Nanobody design against a DUF4440 domain-containing protein from Amycolatopsis

Target sequence: MTTTESGTSSREADIEAIKQVIADFQYAHANQLVDEYMSLFKKDAIATMAGGKVLLGHDELIGHVRTAYARKSEGVSTYELVHLQFIRPDVAAVKLHQVHTSDTDDDLRNEGTPLWILTREEDGRWWLAATQNTPVLKD

Starting nanobody, numbered sequentially: QVQLQESGGGLVQPGGSLRLSCAASGSTSSINAMGWYRQAPGKQRELVAAILSNGRTAYADSVKGRFTISRDNAKNTVYLQMNSLKPEDTAVYYCTAFVGETSEFYWGQGTQVTVSS

Here is the predicted structure of the unmutated complex.
Amino acid sequence: MTTTESGTSSREADIEAIKQVIADFQYAHANQLVDEYMSLFKKDAIATMAGGKVLLGHDELIGHVRTAYARKSEGVSTYELVHLQFIRPDVAAVKLHQVHTSDTDDDLRNEGTPLWILTREEDGRWWLAATQNTPVLKD
Amino acid sequence: QVQLQESGGGLVQPGGSLRLSCAASGSTSSINAMGWYRQAPGKQRELVAAILSNGRTAYADSVKGRFTISRDNAKNTVYLQMNSLKPEDTAVYYCTAFVGETSEFYWGQGTQVTVSS
């Protein structure tokens, strides 16, 4: 049964949809798929990258992503769901733990603690509305 | 925890067609994306086609317009229709499945595709 019973926008369905956004983000990032990455973001989404670069809206975000993906990626990034909180029925905050490990140097490992805000829009989909990543400092 | 079995590879003349199939078994409900990679001798493995959990498809530039990925969710099977095959498509094709919850890629054993006169 592809549609849930009464309560199709139930909490359970929303949790699964958000997890699918996380999975699609990881897949698109791992394979450097610009269009698939961008398809997860609202047109007016805002982002701050781990290095502090601020990107406002699709035009700035896609410019950044195209440049970043044109450089060959040396490693794998994973995004583990740490916590999912519904601020409102159609607004969610997601805390992630991001790990990047180099292909060529097992000692090169970077971590981040992204915060994502997602909204469920009139199309019934959950979209990335805001993202912020904070790097974990190494000692 | 996910096993993948490819089929449909073989020898074909340039301009010909093949259809690859990949059946998933095991913990298939946790699969978010499936796709195909290929590796020619002496080259790095490359993504050929993918289908994400939201139904979006992605293709390598070299195969756009010639290859089509599709999925039968009821059978946990993904297909790669390969038309207008060229000698440079010669490679071992690997089915892949991605489980987002564990960030794991699963790989099949591969199926050989050879395009040659």

All structures and binding outcomes here are computer predictions, not measurements.

Design 1. The CDR3 mutations E101W, T102I and F105M were examined together, and predicted binding was greatly diminished. Binder Glu101 and Thr102 had made little or no contact, whereas Phe105 had rested against target Tyr27 and Ala30. No reliable pose emerged, so losing that aromatic ring was only one possible cause. The starting nanobody remained the template, the best design so far.

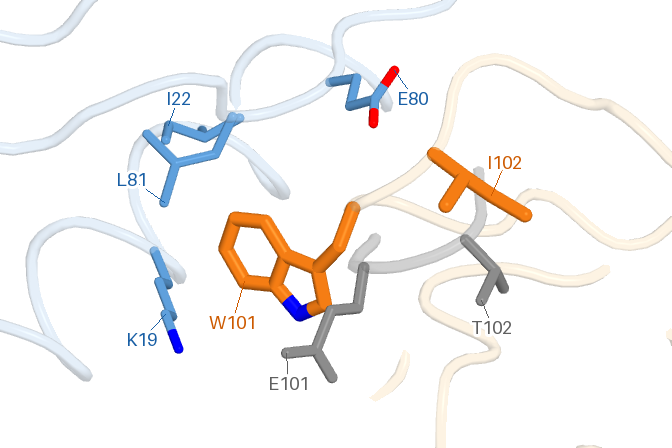
E101W and T102I near target Lys19, Ile22, Glu80 and Leu81, with old side chains gray, new ones orange and target residues blue. The close-ups each come from a single predicted structure, whose polar contacts are dashed; the text follows the consensus of the predictions, so the two can differ.

Design 2. Introducing S53W in CDR2 and F105Y in CDR3 sharply lowered predicted affinity. Binder Ser53 had hydrogen-bonded to target Asp24 through both backbone and side chain. Tryptophan may have been too bulky there, or the added hydroxyl at 105 may have fitted poorly, but no dependable complex was available to show which.

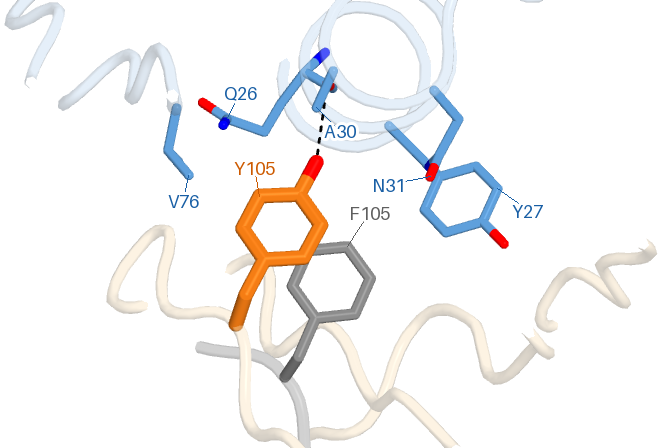
F105Y near target Gln26, Tyr27, Ala30, Asn31 and Val76.

Design 3. With S103Y in CDR3, the nanobody outperformed the template in predicted binding. Binder Ser103 had hydrogen-bonded to target Gln26 and touched Thr78. Tyrosine gave up that bond but lay against Gln26, Val76 and Thr78, bridging a helix and a strand. The broader packing apparently outweighed both this loss and that of binder Asn54's hydrogen bond to target Asp24. This became the template.

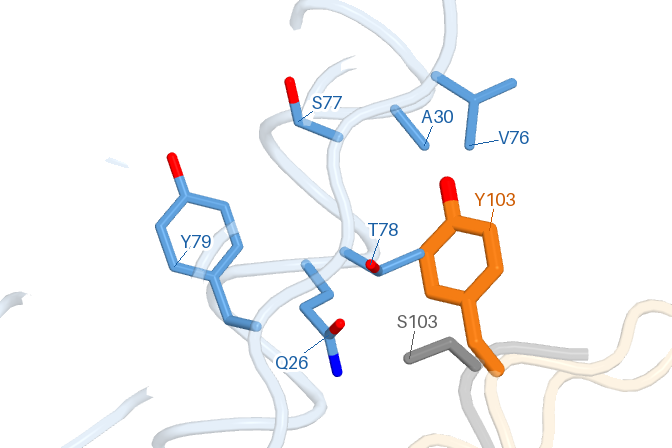
S103Y near target Gln26, Val76 and Thr78.

Design 4. Swapping in Y103F left a much weaker predicted binder. Phenylalanine touched the same three target residues as tyrosine, while binder Phe98 lost contact with target Ala23. The tyrosine hydroxyl evidently mattered, perhaps by suiting a partly polar site, although the contacts did not explain so large a drop. Tyr103 stayed.

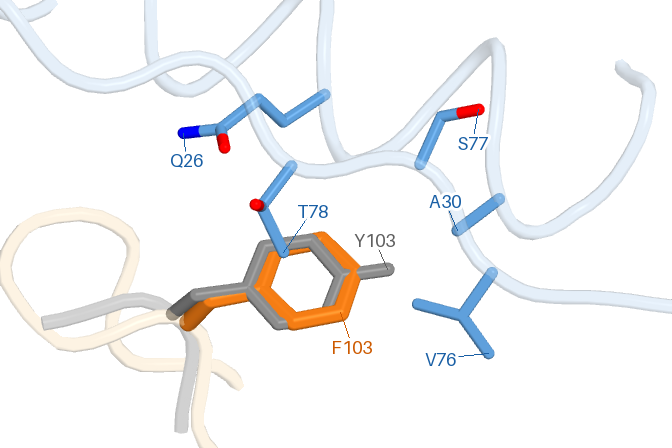
Y103F near target Gln26, Val76 and Thr78.

Design 5. For N54D in CDR2 with G100N in CDR3, predicted affinity was severely compromised, and the nanobody could not be placed reliably. Binder Asn54 had grazed target Asp24, which might repel an aspartate. Gly100 had made a backbone hydrogen bond to target Gln26, which a side chain might disturb. Either mutation could have been responsible.

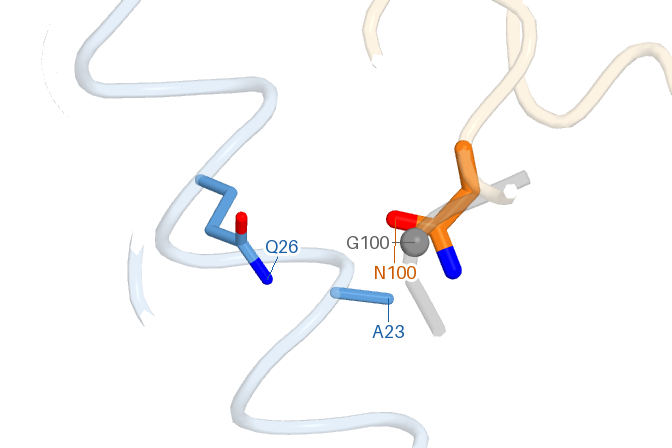
G100N near target Ala23 and Gln26.

Design 6. When S53Q was made alone, predicted binding went down steeply. In the template, binder Ser53 hydrogen-bonded to target Gln20 and Asp24, whereas glutamine merely leaned on Gln20. It was probably too long to bond with a helix so close by. A new hydrogen bond from binder Arg56 to the backbone of target Asp35 did not compensate.

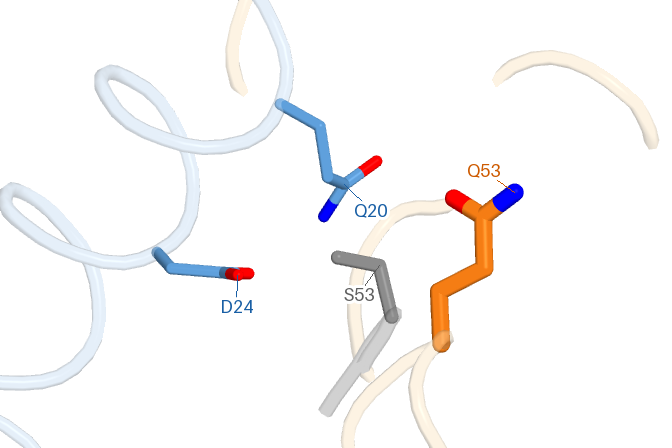
S53Q near target Gln20 and Asp24.

Design 7. Next came A33P in CDR1 with N54F, and predicted binding was enhanced. Binder Pro33 added target Ala23 to alanine's contact with Tyr27. Phe54 replaced a glancing polar residue with a ring spread over target Ala17, Gln20, Val21 and Asp24, plausibly burying more helix surface. Elsewhere, binder Gly35 gained a backbone hydrogen bond to target Tyr27, while Leu52 lost contact with that ring. Both mutations entered the template, their separate contributions unresolved.

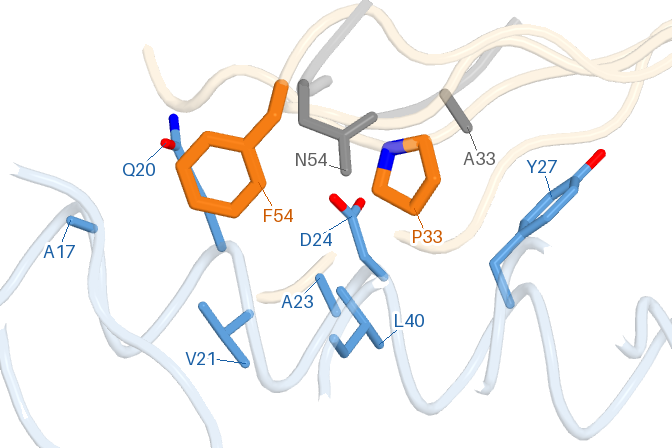
N54F and A33P near target Ala17, Gln20, Val21, Ala23, Asp24 and Tyr27.

Design 8. Introducing P33A, F54M and R56G raised predicted affinity. Flexible Met54 packed against target Gln20, Val21 and Asp24 and made a backbone hydrogen bond to Asp24. Gly56, in CDR2, gave up arginine's salt bridge to target Glu36. With Ala33 restored, binder Asn32 regained target Ala23, Leu52 regained Tyr27, and Gly100 bonded to Gln26 again. These recovered contacts may have outweighed the losses, and all three mutations were carried forward.

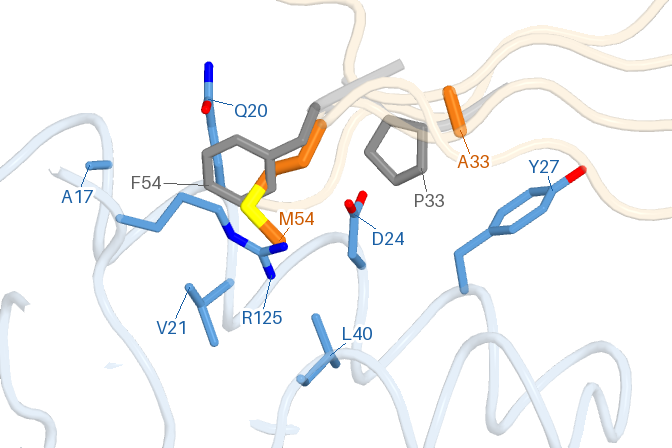
F54M and P33A near target Gln20, Val21, Asp24 and Tyr27.

Design 9. The set N32K, A58D and Y103S fell far short of the template in predicted binding, with no credible pose. Binder Asn32, in CDR1, had touched target Ala23, and Ala58, in CDR2, had sat against Leu33 and Glu36. Aspartate beside a leucine and a glutamate was plausibly unfavorable, and Ser103 removed the ring that had helped in design 3.

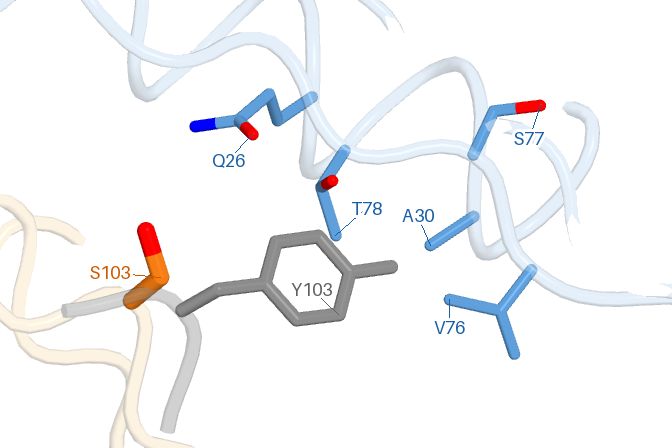
Y103S, laid onto the template's pose, near target Gln26, Val76 and Thr78.

Design 10. Swapping in S53N, F98L and G100K produced a far weaker predicted binder with no settled pose. Binder Phe98, in CDR3, had covered target Ala23, Gln26 and Tyr27, a patch that leucine might fill less well. The other two mutations enlarged small residues that had hydrogen-bonded to the same helix, so the blame could not be divided.

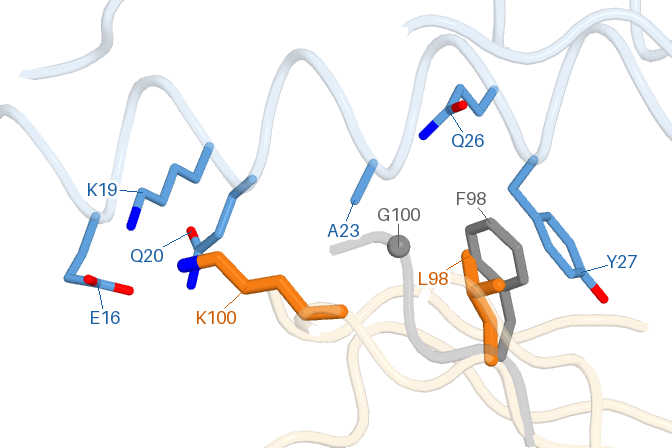
F98L and G100K, laid onto the template's pose, near target Ala23, Gln26 and Tyr27.

Design 11. For M54F with Y103S, predicted affinity was badly impaired, and no trustworthy complex formed. Phe54 had been accommodated in design 7, so suspicion fell on losing binder Tyr103's packing against target Gln26, Val76 and Thr78. However, the starting nanobody had docked with Ser103, so the surrounding residues probably mattered too.

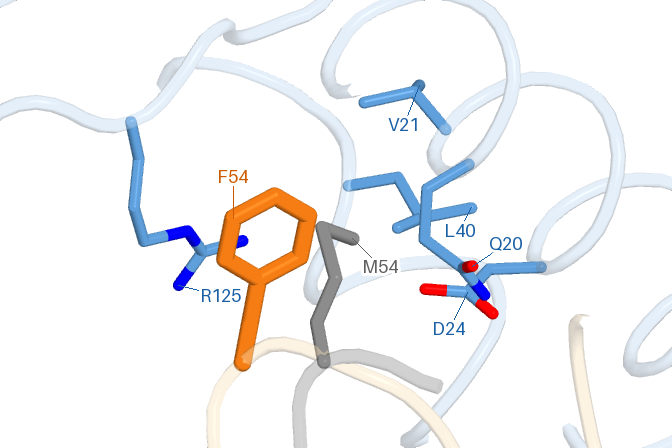
M54F near target Gln20, Val21, Asp24, Leu40 and Arg125.

Design 12. When A33P and M54F were made together, predicted binding went down. Binder Pro33 again reached target Ala23, but Phe54 left Gln20 and Val21 for Leu40 and Arg125. Despite gains elsewhere, binder Asn32 lost target Ala23, Phe98 lost Tyr27, and Gly100 lost its bond to Gln26. The pair that had helped in design 7 seemed to shift this template's grip unfavorably.

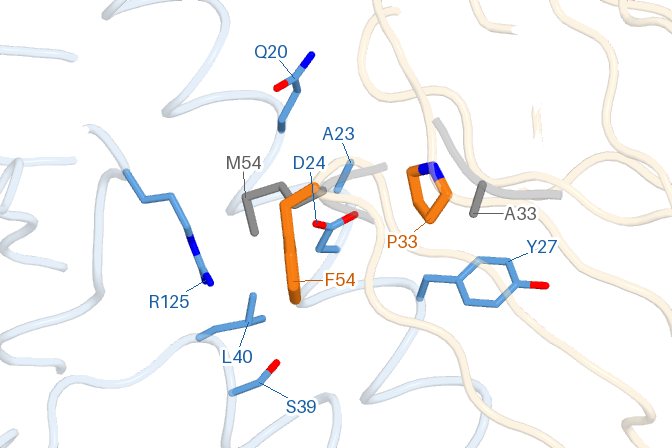
M54F and A33P near target Ala23, Asp24, Tyr27, Leu40 and Arg125.

Design 13. Here M54F was examined with G56R, and predicted binding was essentially unaffected. Binder Phe54 touched target Gln20 and Val21 but lacked methionine's bond to Asp24, while Arg56 restored the salt bridge to Glu36, possibly an even trade. The template was kept. This sequence differed from design 7 only by having Ala33, and from design 3 only by having Phe54. Since it matched a template that had beaten both, it suggested that Phe54, rather than Pro33, had supplied design 7's gain.

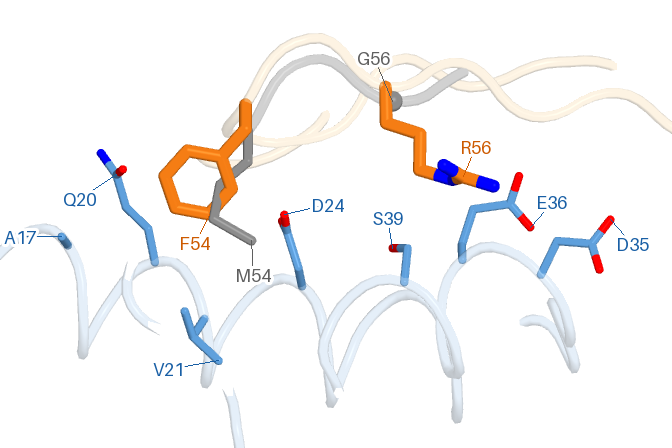
M54F and G56R near target Gln20, Val21, Asp24, Glu36 and Ser39.

Design 14. Introducing G35Q, L52Y and Y103S greatly lowered predicted affinity and left the pose uncertain. Binder Gly35, in CDR1, had just brushed target Tyr27, and Leu52, in CDR2, had fitted among Asp24, Tyr27 and Glu36. Larger side chains may have crowded Tyr27, although the loss of binder Tyr103 confounded that reading.

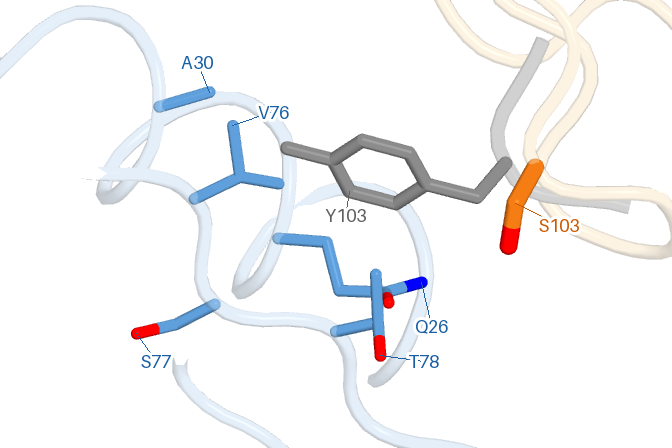
Y103S, laid onto the template's pose, near target Gln26, Val76 and Thr78.

Design 15. With F98M and Y103S, the nanobody substantially underperformed the template in predicted binding. Both binder rings that had flanked target Gln26 were gone, and no convincing pose remained. Methionine may have covered target Ala23 and Tyr27 less well than phenylalanine, but its effect was not isolated.

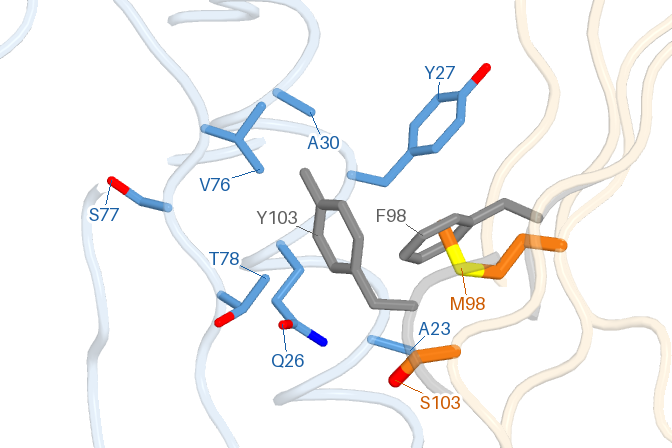
Y103S and F98M, laid onto the template's pose, near target Ala23, Gln26, Tyr27, Val76 and Thr78.

The best overall was design 8, carrying N54M, R56G and S103Y. It had a confidently modelled interface and far better predicted binding than the starting nanobody.

Final sequence: QVQLQESGGGLVQPGGSLRLSCAASGSTSSINAMGWYRQAPGKQRELVAAILSMGGTAYADSVKGRFTISRDNAKNTVYLQMNSLKPEDTAVYYCTAFVGETYEFYWGQGTQVTVSS

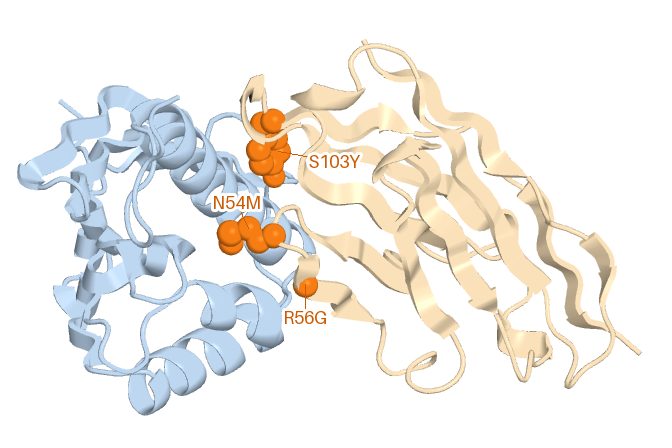
The whole final complex, with the target pale blue, the binder pale orange and side chains that differ from the start as orange spheres.

The predictions favored a binder that covered the target helix from Gln20 to Asn31 and reached the strand at Val76 and Thr78. The clearest preferences were tyrosine at binder position 103, spanning helix and strand, and a short hydrogen-bonding serine at 53, facing target Asp24. Position 54 suited a large hydrophobic residue against target Gln20 and Val21, either methionine alongside Gly56 or phenylalanine alongside Arg56. The salt bridge from Arg56 was dispensable.

Binder Ala33, Ala50, Leu52, Phe98 and Phe105 surrounded target Tyr27 with nonpolar side chains, and Gly100 bonded to Gln26. Framework Tyr37 and Leu47 met target Asn31, with Leu47 and Ala58 covering Leu33. Most of these were changed only in combination or never, so their individual importance remained uncertain. The predictions argued against phenylalanine or serine at 103, glutamine at 53 and proline at 33, and more tentatively against adding bulk or charge at the small residues lying close to the target.